Side-chain swaps in a minibinder against ImmR

The target was the HTH-type transcriptional regulator ImmR from Bacillota.

Target sequence: MNTNDLANRLKFLRAKANYTQSYVCSKIHLSRSSYSNYENGLRVPPLDILKLLAEFYDTSLDYLVGMTDCPEKYPFASAEMYLLFATCQDMASPALNEVLSYACYRKQMEKH

Starting binder sequence: SEEAKRGPQELLQWLQERLAENKAGKARAIELRRQMGGKHPELDAALAFFNGHEARYERLIRAVEEMLEELSQ

Structure prediction before any mutation:
Amino acid sequence: MNTNDLANRLKFLRAKANYTQSYVCSKIHLSRSSYSNYENGLRVPPLDILKLLAEFYDTSLDYLVGMTDCPEKYPFASAEMYLLFATCQDMASPALNEVLSYACYRKQMEKH
Amino acid sequence: SEEAKRGPQELLQWLQERLAENKAGKARAIELRRQMGGKHPELDAALAFFNGHEARYERLIRAVEEMLEELSQ
Repeated sequence: MNTNDLANRLKFLRAKANYTQSYVCSKIHLSRSSYSNYENGLRVPPLDILKLLAEFYDTSLDYLVGMTDCPEKYPFASAEMYLLFATCQDMASPALNEVLSYACYRKQMEKH
Repeated sequence: SEEAKRGPQELLQWLQERLAENKAGKARAIELRRQMGGKHPELDAALAFFNGHEARYERLIRAVEEMLEELSQ
């Protein structure tokens, strides 16, 4: 990754929302010089700032850093979560309800 | 400067942690496929997903490492 990819994604998200740099800075409490440096590729934001920007633009950290080309968030964090989603997506409602009931049961047991 | 390195240093650590998690997910998917008798289209799709992400994490890590080397000169 180069800093231009991250910077270009920030410009794209701001332009898509039709925001000014001043508006973004006022909403997330960043100095204009810092945000300008990020958007122009002069600095890589600290991780906490990247997380704030991802939340502000309703996108993922993965998108901002170039792991995906899709700005929408992905819910999958593990092989099990991916397999569970893929297995369940075509499942009929009665069977899906049984899977959900078991998952809720197991989650309650893990509270101990 | 040292301040200029903070963003890239934090990003490098985050990427390395994501790569490790991705490798663990890949290993788990391989084990699940073995448990299910070897052929499972959803597991094959998951492995392709993890392999693609592994390659991308590795490329991004190299790019950030190069950034840090330049900043150290």

All structures and effects here are computational, with each verdict resting on a prediction and none on an assay.

The first mutant combined A46V and R56V, and its predicted effect was negative. Both sites lay on the binder's second helix. Ala46 had rested against target Tyr82, while Arg56 had formed a salt bridge with target Asp69 and hydrogen bonds to the backbone of Gly66 and Met67. Valine can supply neither polar interaction, but the mutant had no reliable pose in which to trace the loss.

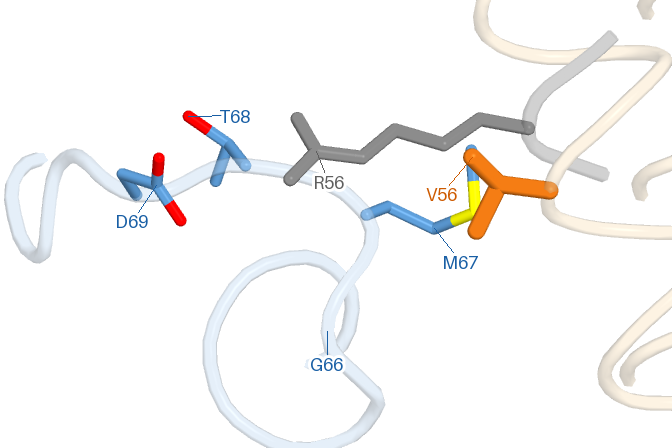
R56V beside target Gly66, Met67, Thr68 and Asp69, with the old side chain gray, the new one orange and target residues blue. Each close-up shows one of several predicted models, with close polar atoms joined by dashes; the text follows the consensus of the predictions, so the two can differ.

For L60I with M67R, the predicted effect was positive, and this mutant became the parent sequence. Leu60 had packed against target Met1 and Met67, whereas Ile60 met Gly66 and Met67. The binder's own Met67 had lain against target Thr3, and the arginine replacing it hydrogen-bonded to the backbone of target Leu42. That bond may have helped anchor the second helix, although the two swaps were not separated.

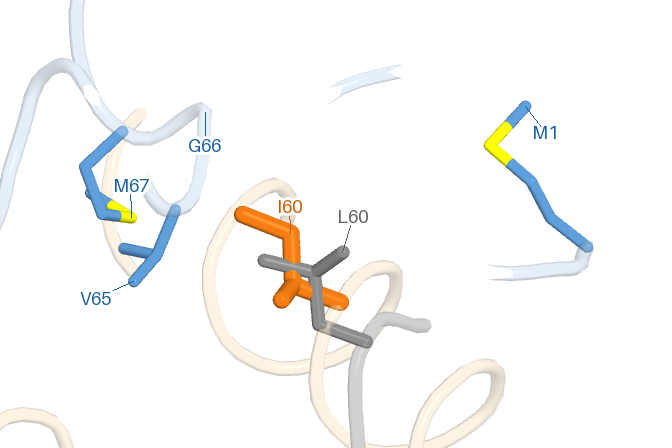
L60I with target Met1, Val65, Gly66 and Met67.

A46K and L47I together had a positive predicted effect and were carried forward. Ala46 by then had no stable contact, but the longer, positively charged Lys46 reached target Glu80 and formed a salt bridge. Neither leucine nor isoleucine at binder position 47 engaged the target. Elsewhere, binder Ala4 and Phe49 gained contacts with target Arg43 and Ala79, so the charge pair was only one possible contributor.

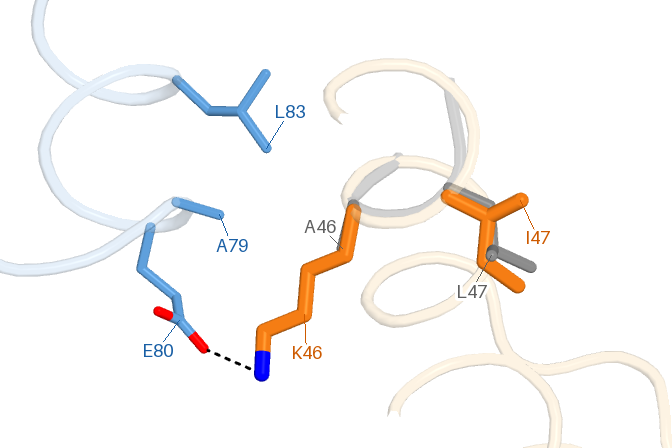
A46K and L47I near target Ala79, Glu80 and Leu83, with the old binder overlaid on the new pose.

Pairing F50L with Y57F gave a strongly negative predicted effect. Binder Phe50 had only grazed target Ala79, and Tyr57 had packed against target Met67. The swaps removed an aromatic ring and a hydroxyl group, respectively, but no dependable pose emerged to show which mattered.

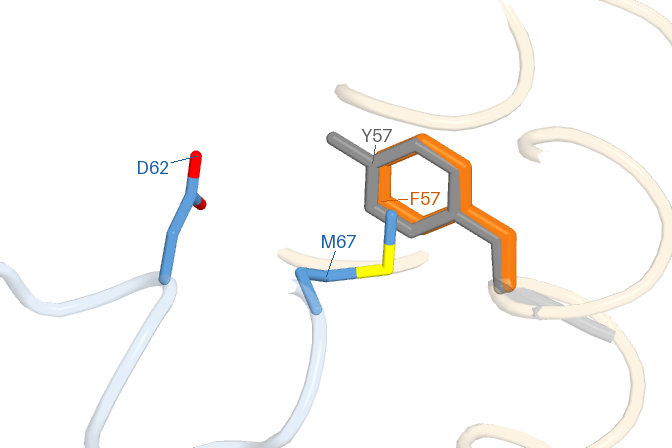
Y57F near target Asp62 and Met67, with the mutant overlaid on the parent's pose.

The predicted effect of L11F with Y57D was also strongly negative. Leu11, on the binder's first helix, had packed against target Val65. Phenylalanine may have crowded that site, and aspartate put a charge where Tyr57 had covered target Met67. Both explanations remained tentative, since the binder could not be placed with confidence.

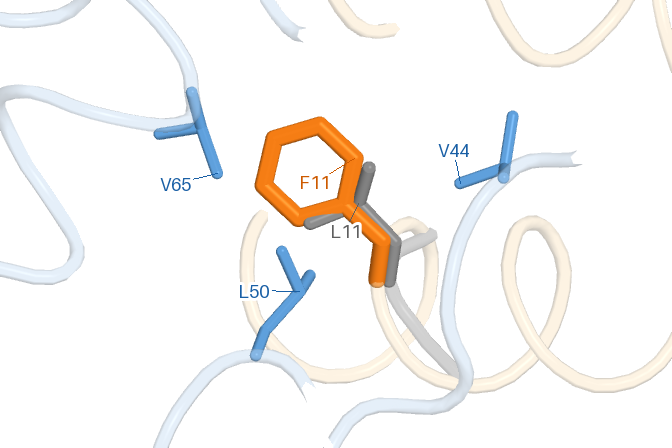
L11F among target Val44, Leu50 and Val65, with the mutant overlaid on the parent's pose.

H53R alone produced a positive predicted effect and entered the parent sequence. Binder His53 had packed against target Met67. Arginine preserved that contact and added a salt bridge to target Asp62. Its long hydrocarbon stem and charged tip probably suited a patch where a nonpolar side chain adjoined an acidic one.

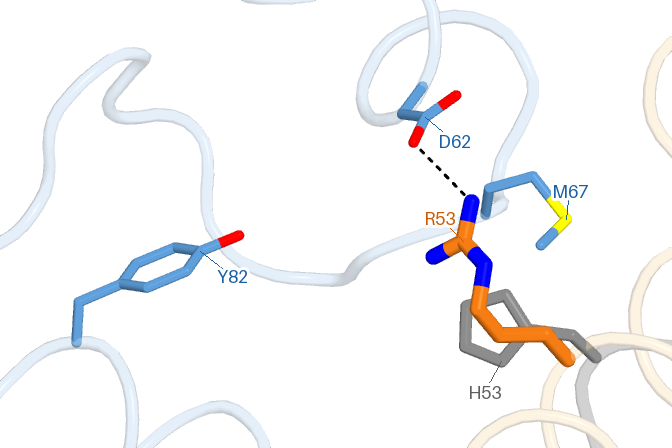
H53R with target Asp62, Met67 and Tyr82.

With L19H and A45K, the predicted effect was negative. Neither binder position touched the target consistently, before or after. Binder Ala4 lost its contact with target Arg43, and Arg67 lost a hydrogen bond it had acquired to the backbone of target Gly41. Any influence of the swaps was therefore presumably indirect.

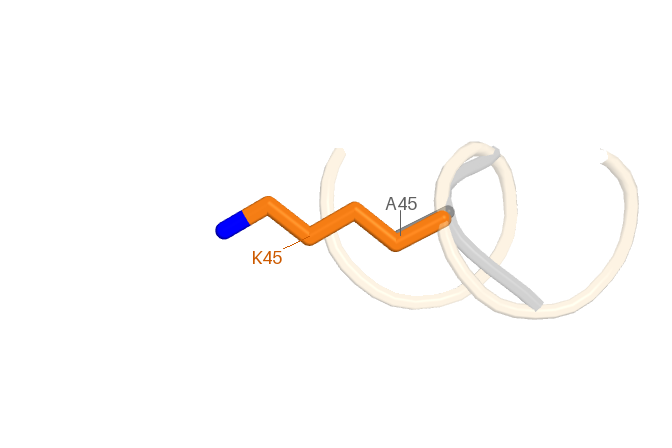
A45K, with the old binder overlaid on the new pose and no target residue near enough to draw.

A mutant carrying W14Y and Y57W had a large negative predicted effect. Trp14, on the first helix, had covered target Leu47, Leu61 and Val65. Tyrosine retained the leucines and hydrogen-bonded to target Asp62, but no longer reached Val65. Trp57 met target Met67 as Tyr57 had, and binder Ala4 lost target Arg43. The smaller ring at position 14 may have filled its hydrophobic site less well, though the swap at 57 could also have been responsible.

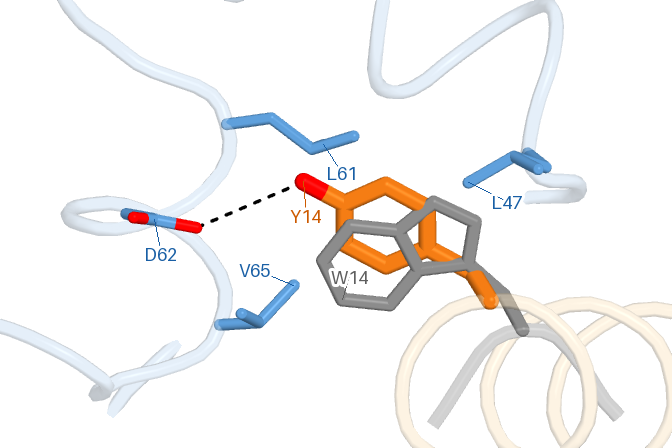
W14Y with target Leu47, Leu61, Asp62 and Val65.

R56N with R67Q was strongly negative in its predicted effect, and yielded no trustworthy pose. Binder Arg56 had engaged target Gly66, Met67 and Asp69, while Arg67 had touched target Thr3 and bonded to the backbone of Gly41 and Leu42. The shorter, neutral amides probably could not reproduce this network.

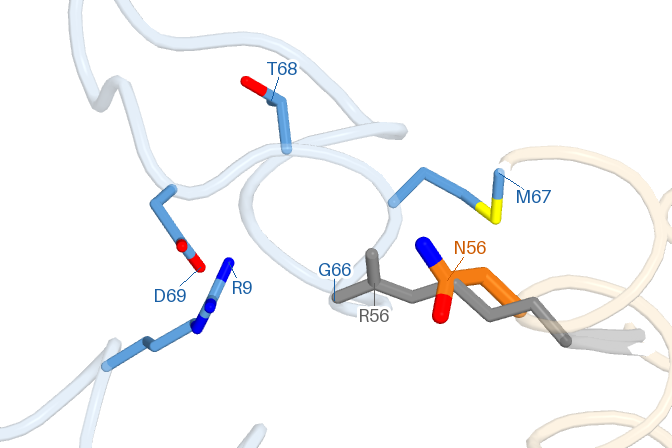
R56N with target Arg9, Gly66, Met67, Thr68 and Asp69.

The single swap R59F had a strongly negative predicted effect. Arg59, on the second helix, had made no persistent target contact, and the mutant lacked a reliable pose. The contacts did not explain this result.

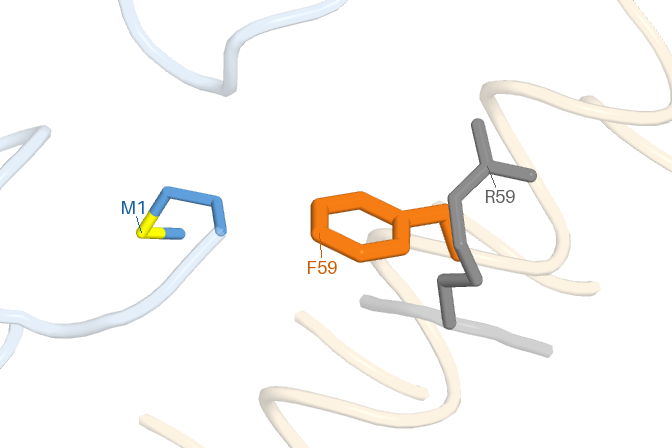
R59F near target Met1.

For E65R, the predicted effect was essentially neutral, and the parent sequence was retained. Neither side chain at this second-helix position engaged the target, which may explain why reversing the charge mattered so little. Binder Trp14 lost its contact with target Val65 without evident cost.

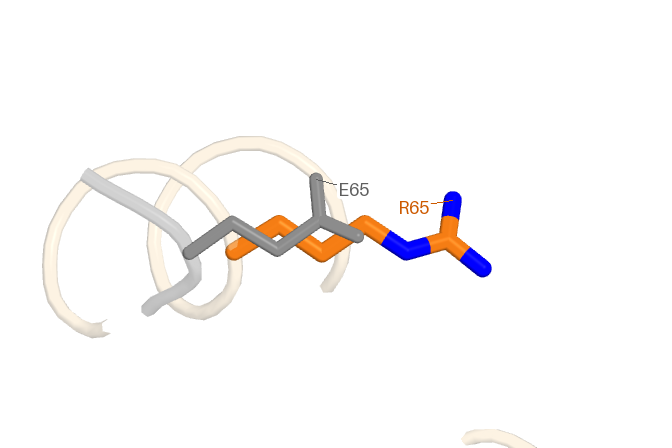
E65R, with no target residue close enough to be shown.

R56L on its own gave a large negative predicted effect and left the binder's placement uncertain. Leucine could in principle pack against target Met67, but could not replace the salt bridge to Asp69 or the hydrogen bond to the Gly66 backbone. These polar interactions apparently outweighed any repulsion between binder Arg56 and the nearby target Arg9.

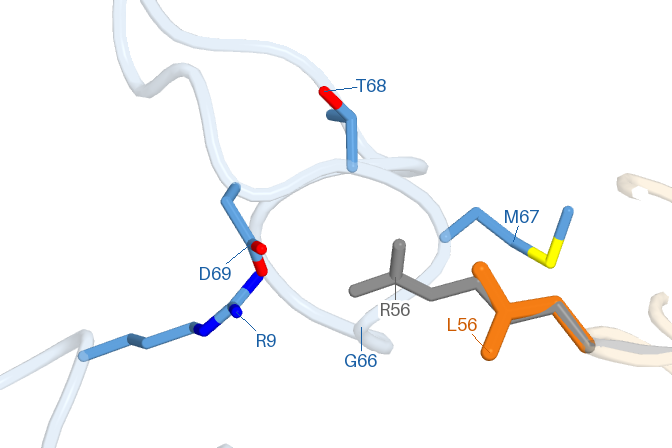
R56L near target Arg9, Gly66, Met67 and Asp69, with the mutant overlaid on the parent's pose.

The combination of G25A, E42P and A63G had a positive predicted effect and became the parent sequence. Binder position 25 remained out of contact. Pro42 brushed target Asn97, Leu100 and Ser101, where Glu42 had held no stable contact. Ala63 had grazed target Met1 and Asn2, and Gly63 grazed only Met1. Binder Trp14 lost target Val65, and Arg67 lost its bond to target Gly41. These contacts hardly accounted for the gain. Alanine may have stabilized the first helix, and proline the beginning of the second.

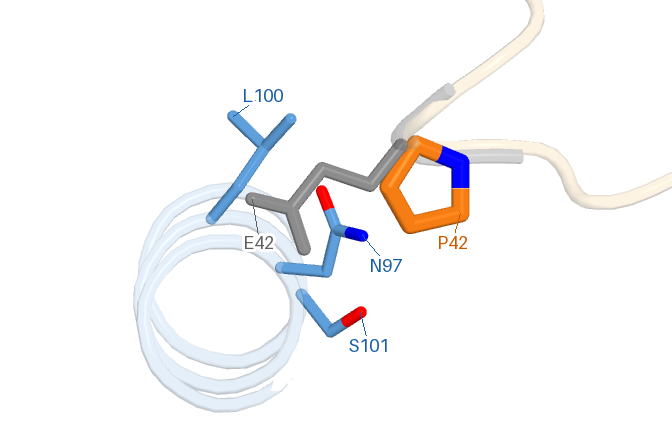
E42P near target Asn97, Leu100 and Ser101, with the old binder overlaid on the new pose.

Combining R6K and R67N produced a strongly negative predicted effect. Arg6, on the first helix, had packed against target Pro46 and paired with Asp48, and lysine did neither despite its equal charge. Asn67 only skimmed target Thr3 and Val44, without the bond to the Leu42 backbone. Binder Glu10 also stopped packing against target Leu47. Arginine's reach and broad hydrogen-bonding tip may have mattered at either site.

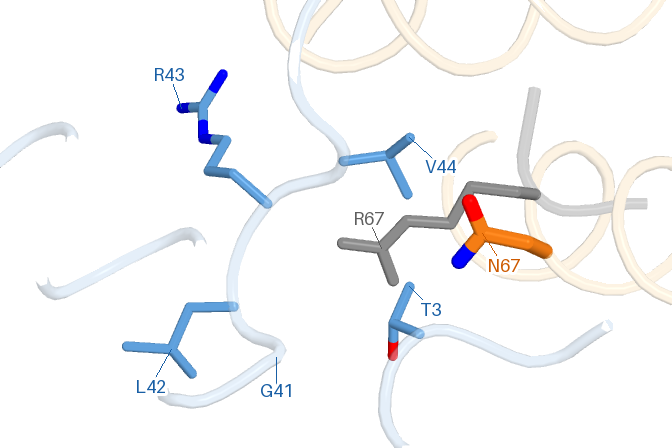
R67N with target Thr3, Gly41, Leu42, Arg43 and Val44.

For L32M, R56E and R67K together, the predicted effect was strongly negative. Binder Met32 gave up the faint contact of Leu32 with target Asn97. Glu56 still lay against target Met67, but lost the Gly66 hydrogen bond and the salt bridge to Asp69, whose charge it now shared. Lys67 kept target Thr3 but not the Leu42 bond. Packing alone seemed insufficient at the two former arginine sites.

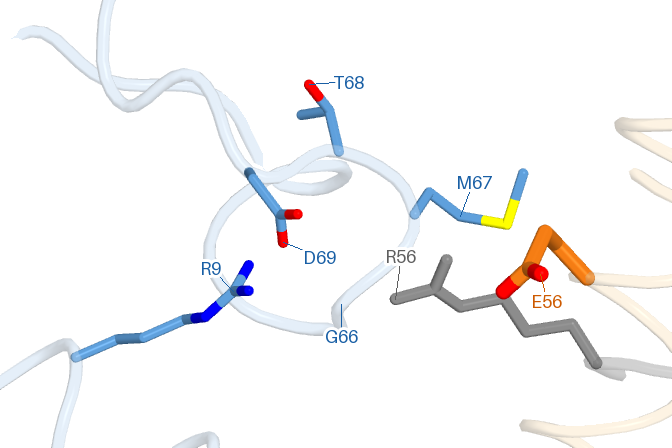
R56E with target Arg9, Gly66, Met67, Thr68 and Asp69.

A large negative predicted effect followed P8A with W14Y. Binder Ala8 still met target Val44, and Tyr14 still met target Leu47 and Leu61. Elsewhere, however, binder Arg6 lost its salt bridge to target Asp48, Glu10 its packing on Leu47, and Ile60 its contact with Met1. New contacts with target Val44, Thr68 and Gly41 evidently did not compensate, suggesting that the first helix sat less favorably.

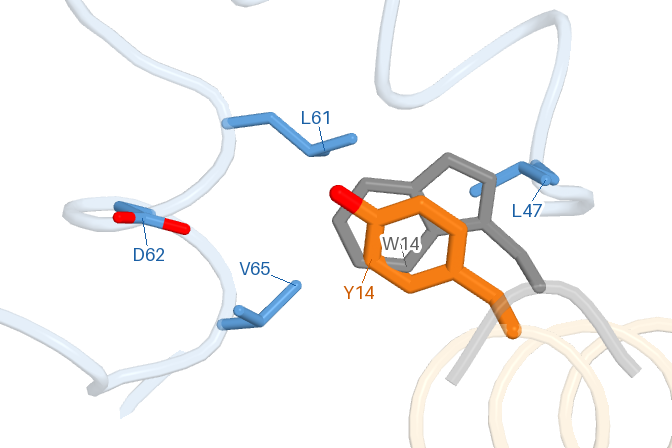
W14Y beside target Leu47, Leu61, Asp62 and Val65.

R67G alone had a negative predicted effect. Glycine merely brushed target Met1, giving up the Thr3 contact and the hydrogen bond to target Leu42. Binder Arg6 also lost both target Pro46 and Asp48, which suggested that Arg67 helped to position the other helix as well as its own.

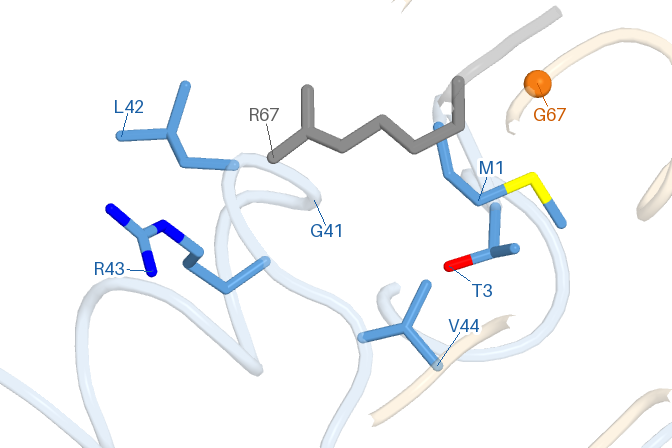
R67G with target Met1, Thr3, Gly41, Leu42, Arg43 and Val44.

K46A and R67M restored two starting residues, with a strongly negative predicted effect. Binder Lys46 had by then only grazed target Asn97, and Ala46 grazed target Ala86 instead. Methionine at binder position 67 packed against target Thr3 and Val44 but could not donate the Leu42 hydrogen bond. The pose shifted, possibly in part because that anchor was missing.

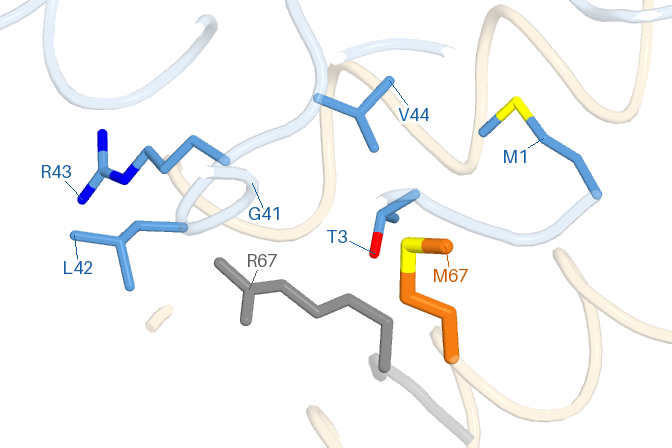
R67M with target Met1, Thr3, Gly41, Leu42, Arg43 and Val44.

The predicted effect of A4W, L11F and H40L was strongly negative. Binder Ala4 had packed against target Arg43 and Leu11 against target Met1 and Val65, while His40, in the binder's loop, had no lasting contact. Two bulky rings may have crowded the first helix's binding face, but no reliable pose was available to confirm this.

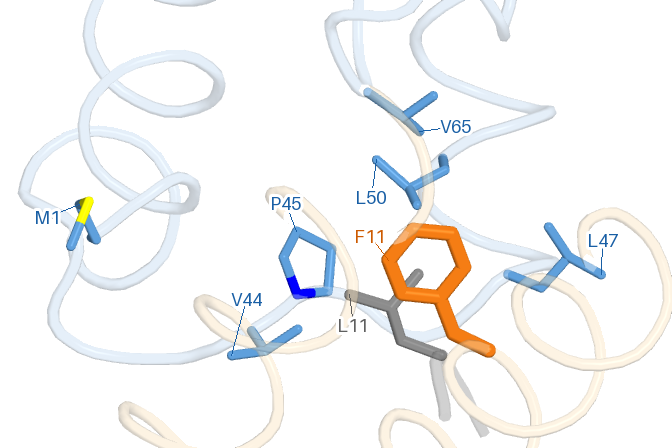
L11F among target Met1, Val44, Pro45, Leu47, Leu50 and Val65.

The best design carried G25A, E42P, A46K, L47I, H53R, L60I, A63G and M67R. It was predicted to be far better than the start, with a confidently modelled interface.

Final binder sequence: SEEAKRGPQELLQWLQERLAENKAAKARAIELRRQMGGKHPPLDAKIAFFNGREARYERIIRGVEERLEELSQ

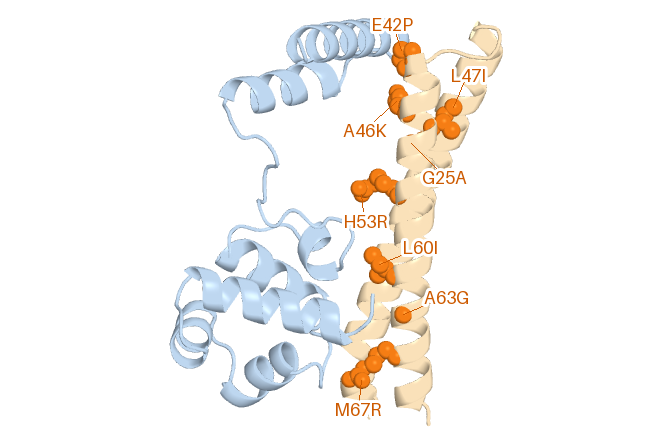
The final complex, with the target pale blue, the binder pale orange and side chains differing from the start shown as orange spheres.

The predictions favored hydrophobic packing flanked by arginines. On the second helix, binder Tyr57 and Ile60 joined Arg53 and Arg56 around target Met67, and Ile60 and Val64 covered target Met1. Arg53 paired with target Asp62, Arg56 with Asp69 and the Gly66 backbone, and Arg67 bonded to the Leu42 backbone. Single swaps supported arginine at all three positions, most strongly at 56.

On the first helix, the favored design placed binder Ala4 against target Arg43, Arg6 against Pro46 and Asp48, Pro8 against Val44, Glu10 against Leu47, Leu11 against Met1 and Val65, and Trp14 against Leu47 and Leu61. The predictions argued against replacing Arg56 or Arg67, and against phenylalanine at 59 despite the lack of a steady contact there. They also disfavored lysine at 6, phenylalanine at 11, tyrosine at 14 and the replacements tried for Tyr57, although those swaps were only ever tested alongside others.